# A minibinder on the active-site face of thioredoxin

The surface we are looking at is a patch of loops and helix ends on thioredoxin, a small redox protein. It offers a tryptophan beside an active-site cysteine, an accessible stretch of backbone, and charges of both signs.

Our target: MYTELTEDTLQNIVNDNEKVVVQYGATWCGNCRIMKPKFKKLAAENEEIPFLYVDAEKLPESRKLATVDNLPTFAIFKNGELVNQVQSNQAESLINLFNELH

Our starting minibinder, 92 residues long: MEELEIEMDIRIEKEYNEETGKYEVEIYVTVDDNDGNPGYFIFVFESVDEKDIDYDEIEEKVKEKAIKRFAKNNDIDEDKIYSVEVTLTIEQ

Every structure and binding change here comes from a computational model, and none is measured.

At the start, the binder's third strand pairs with the backbone of target Asp69 and Leu71. Binder Tyr28, Tyr40 and Ile42 gather around target Trp28, while binder Arg11 and Glu26 form salt bridges with target Glu57 and Arg63, respectively. We compare each variant with the working design, the best so far.

## Strand 3 and its neighbours

We begin with F41S, which would seem to leave predicted affinity far lower. Binder Phe41 rests against target Asn70, and with serine there the model finds no reliable arrangement of the complex. A small polar side chain probably cannot replace the ring's broad surface.

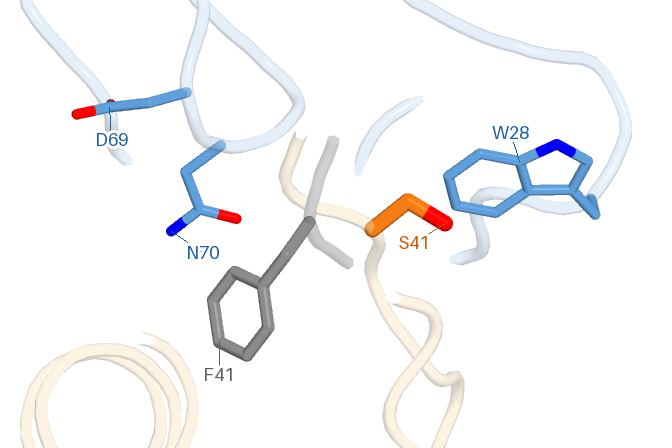
F41S near target Trp28, Asp69 and Asn70, with the old side chain gray, the new one orange and target residues blue. In every panel, a dashed line is a polar contact in that particular model; the text counts only contacts that most of the models share.

With P38E, the working design is predicted to be outperformed by a wide margin. Proline and glutamate both just graze target Asn31, and binder Ile42 even loses touch with target Arg63, so the contacts don't explain the gain. Perhaps removing proline relaxes the strand. We carry Glu38 forward.

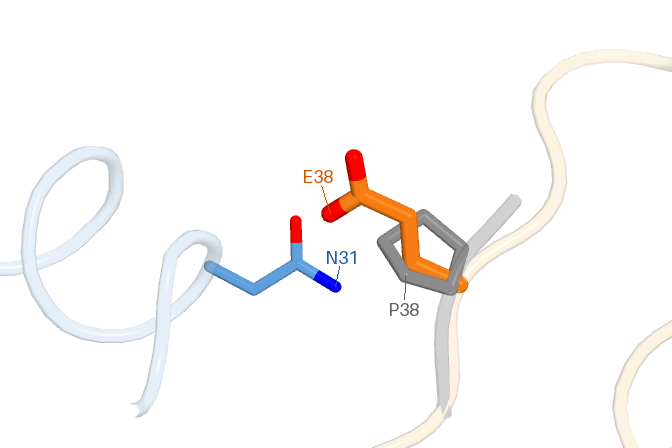
P38E beside target Asn31.

For E24M, E26F and E46L together, the predicted outcome is a large loss of affinity. Binder Glu24 and Glu26 give up salt bridges to target Lys64 and Arg63, and the binder docks elsewhere, with Met24 on target Met1 and Thr3, and Leu46 along target Glu47 to Pro50. Trading charges for greasy side chains may remove what steers it into place.

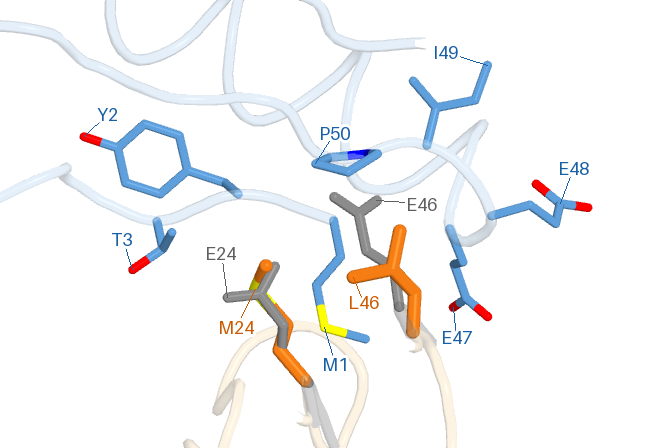
E46L and E24M near target Met1 to Thr3 and Glu47 to Pro50, with the old binder laid onto the new pose.

Set F41G against the working design, and the predicted advantage goes heavily to the working design. Glycine has no side chain to lay on target Asn70, and no convincing complex emerges. As with serine, the missing bulk may also unsettle the strand itself.

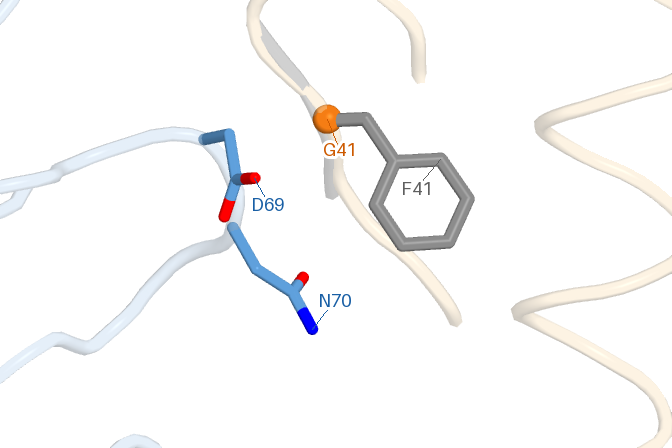
F41G near target Asp69 and Asn70.

The variant with R11G, E38Q, Y40M and F41Y has a far looser predicted hold on the target. It removes the bridge to target Glu57 and alters the rings lying on target Trp28 and Asn70. With no dependable pose, we cannot divide the blame.

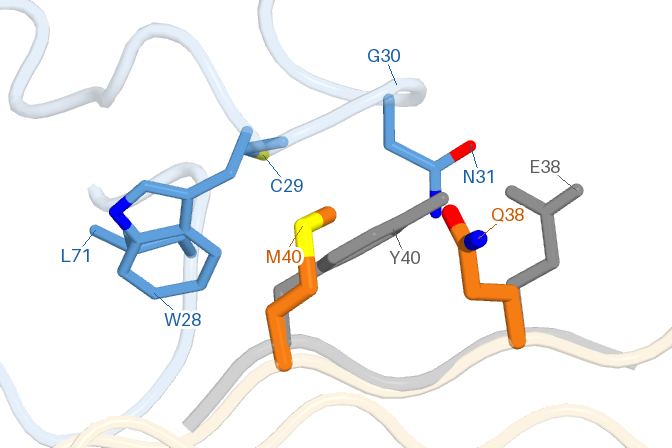
Y40M and E38Q near target Trp28 to Asn31 and Leu71, with the variant laid onto the earlier design's pose.

## Around the target's tryptophan

Following Y28F, G39D and Y40S, the binder is predicted to bind more strongly. Binder Phe28 covers target Trp28 and Glu57 as tyrosine did, and Asp39 adds a hydrogen bond to target Asn70. Binder Ser40 gives up tyrosine's contacts with target Gly30 and Asn31, but still touches Trp28 and Cys29, stays paired with Leu71, and gains a backbone hydrogen bond to Asn70.

Nearby, binder Glu38's backbone now bonds to target Asn31, and Ile42 reaches target Ala56 and Arg63. A smaller residue at 40 may let the strand settle closer, though no edit is tested alone. All three go forward.

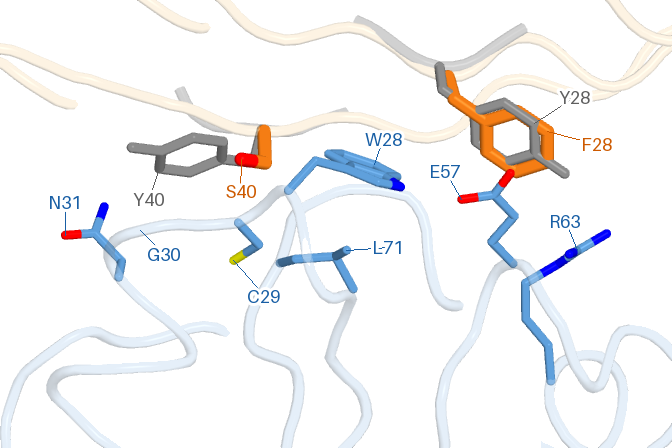
Y40S and Y28F among target Trp28 to Asn31, Glu57, Arg63 and Leu71.

## The charged flank

It would seem that E24D leaves predicted affinity about where it was. The shorter aspartate loses the bridge to target Lys64, while binder Glu38 gains contact with target Gly30. That bridge may be worth little, and we keep Glu24.

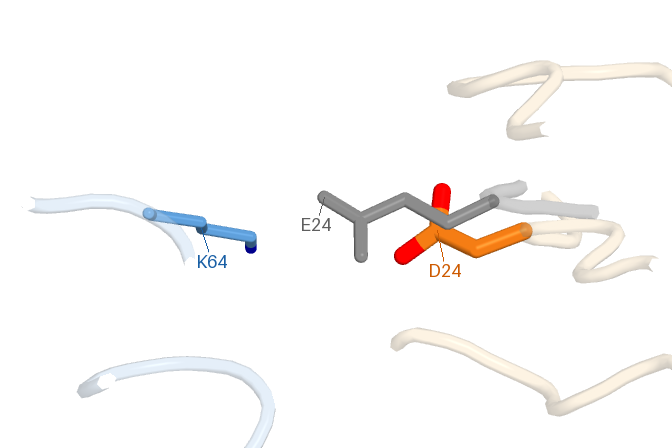
E24D beside target Lys64.

If we make E13R, E24P, E26A and F28L, the working design is predicted to remain much the better binder. Binder Arg13 bridges to target Glu57, but Arg11 stops doing so, and the bridges to target Lys64 and Arg63 vanish. Binder Leu28 still touches target Trp28, while Ile42 shifts off target Arg63. The lost bridges, or a proline disrupting the strand, could outweigh the new pairing.

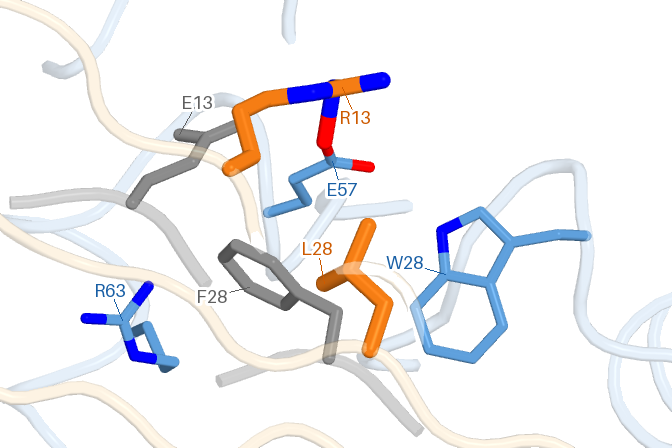
F28L and E13R near target Trp28, Glu57 and Arg63.

For E13G, E26K, E38Q and I42V, the prediction is a steep loss of affinity. No trustworthy pose is found. Binder Lys26 would put a positive charge opposite target Arg63, and Val42 would offer less than isoleucine to target Ala56, Arg63 and Leu71. Either might contribute.

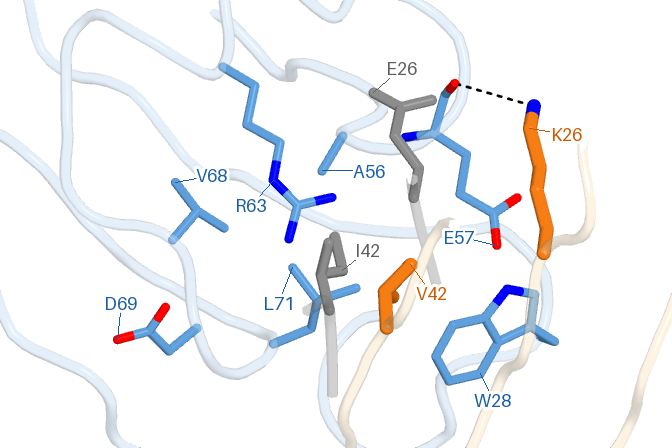
I42V and E26K near target Trp28, Ala56, Glu57, Arg63, Val68, Asp69 and Leu71.

## The centre and rim of the sheet

Compare F28Y, V29T, S40E and F41I with the working design, and predicted binding strongly favors the working design. The model cannot place this variant with confidence. Glutamate at binder position 40 might bury a charge against target Trp28 and Cys29, and the ring on target Asn70 is gone again.

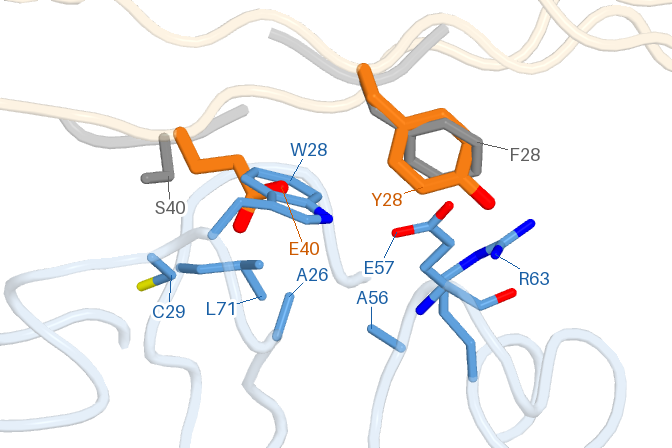
S40E and F28Y near target Ala26, Trp28, Cys29, Ala56, Glu57, Arg63 and Leu71, with the variant laid onto the earlier design's pose.

With E38Q, F41V and N73R, the modelled grip is much looser. Binder Gln38 still hydrogen-bonds to the backbone of target Gly30, as glutamate does. But Val41 only brushes target Asn70, and binder Arg73 abandons that residue for target Asn89. Binder Ile42 also loses target Ala56 and Arg63, suggesting that the centre has loosened.

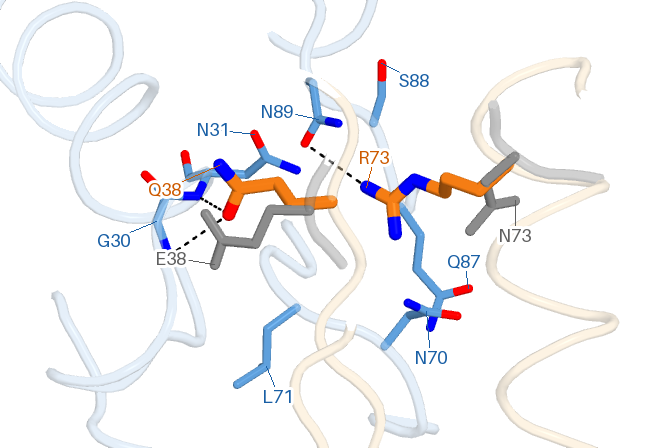
E38Q and N73R near target Gly30, Asn31, Asn70, Leu71 and Gln87 to Asn89.

After R11M, E38Q and V44A, the binder is expected to bind far more weakly. No credible complex appears. Binder Val44 hardly meets target Arg63, whereas Arg11 bridges to target Glu57, which methionine cannot do. That makes Arg11's loss a suspect, though Gln38 is never tested alone.

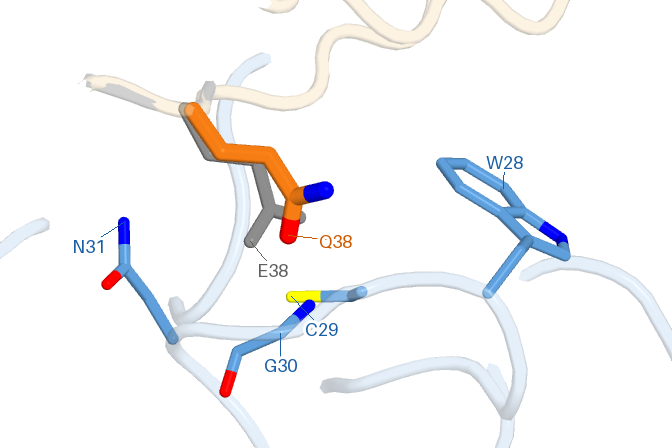
E38Q near target Trp28 to Asn31, with the variant laid onto the earlier design's pose.

## Strand 1 and the periphery

It appears that L4I, E13R, E19K and V29L leave predicted affinity higher. Binder positions 4 and 19 make no lasting target contact, and 29 only skims target Trp28, before and after. At 13, a glutamate close to target Glu57 becomes an arginine that lies against it and forms a salt bridge.

Turning repulsion into attraction is the likeliest explanation, though it isn't isolated. Unlike in the earlier variant with Arg13, the neighbouring bridges survive. We take all four edits.

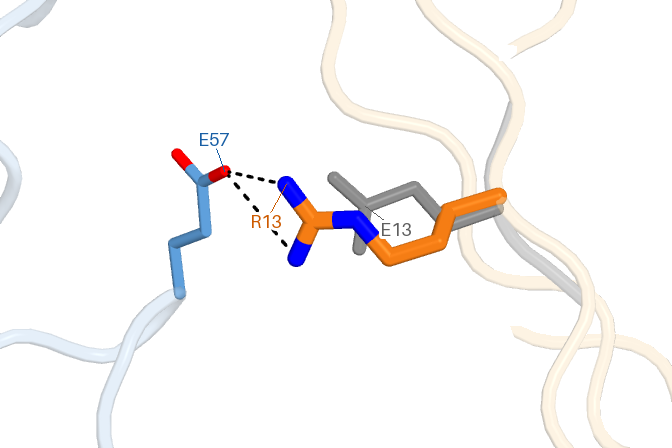
E13R beside target Glu57.

If M8I goes ahead, the working design is predicted to be roughly matched. Neither side chain makes steady contact with the target, so this hydrophobic swap probably matters little. Met8 stays.

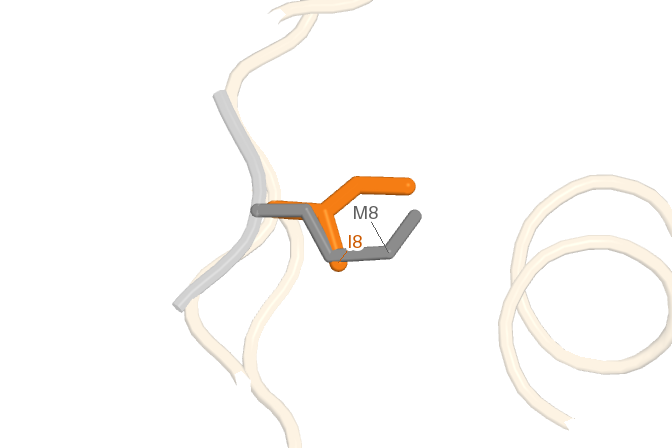
M8I, with no target residue close enough to draw.

For F28M, E38R, V44I and N73T, we get a large predicted drop in affinity. Binder Met28 keeps contact with target Trp28 and Glu57, and Ile44 now leans on target Arg63. However, binder Arg38 loses glutamate's hydrogen bond to target Gly30, and neither Thr73 nor Asp39 bonds to target Asn70. The added packing apparently cannot compensate.

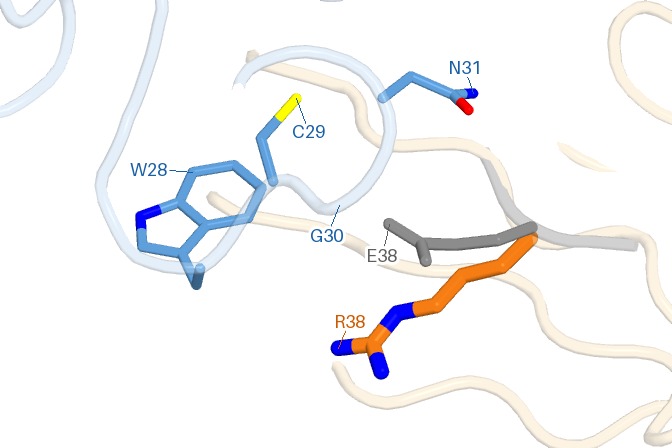
E38R near target Trp28 to Asn31.

Between E15T and the working design, predicted binding is about a tie. Neither glutamate nor threonine engages the target steadily here, so we keep Glu15.

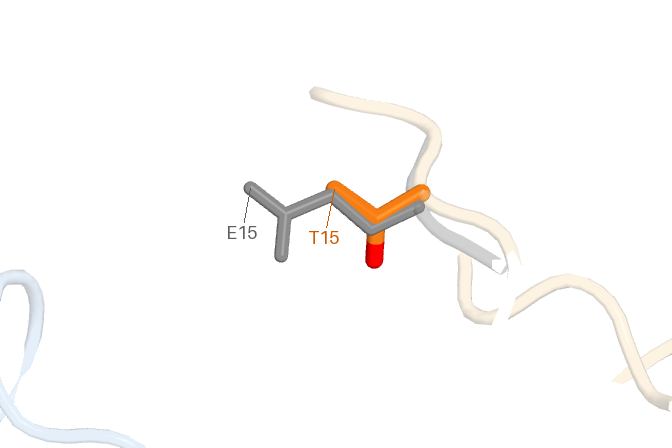
E15T, with no target residue near enough to draw.

## What this surface asks of a binder

The best design carries L4I, E13R, E19K, Y28F, V29L, P38E, G39D and Y40S. It is predicted to bind far better than the start, with a confidently modelled interface.

Its sequence: MEEIEIEMDIRIRKEYNEKTGKYEVEIFLTVDDNDGNEDSFIFVFESVDEKDIDYDEIEEKVKEKAIKRFAKNNDIDEDKIYSVEVTLTIEQ

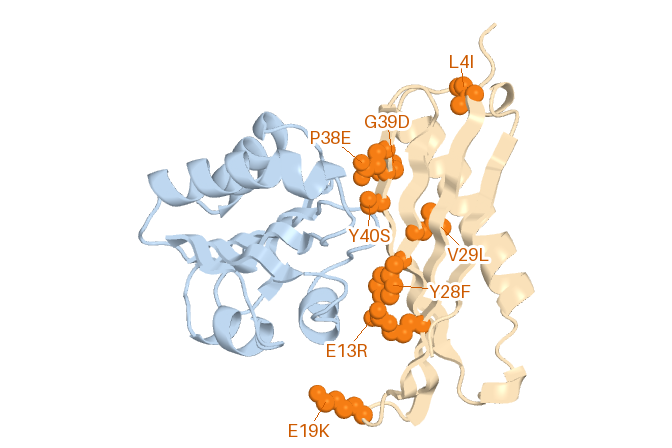
The final complex, with the target pale blue, the binder pale orange and side chains that differ from the start as orange spheres.

The predictions favor a strand paired with target Asp69 and Leu71 through binder positions 42 and 40. Around target Trp28, they favor an aromatic ring at binder position 28 and isoleucine at 42, with room for a small serine at 40. Target Asn70 is best served by binder Phe41's ring and by hydrogen bonds from binder Asp39, Arg69 and Asn73. Glutamate is preferred to proline at binder position 38, near target Gly30 and Asn31.

On the flank, they favor opposite charges: binder arginines at 11 and 13 for target Glu57, and glutamate at 26 for target Arg63. The bridge to target Lys64 looks dispensable.

The clearest thing to avoid is shrinking binder Phe41 to serine or glycine. With less certainty, since the edits come in groups, the predictions also discourage removing binder Arg11 or Glu26, placing a charge at 40, or giving up the hydrogen bonds to target Asn70.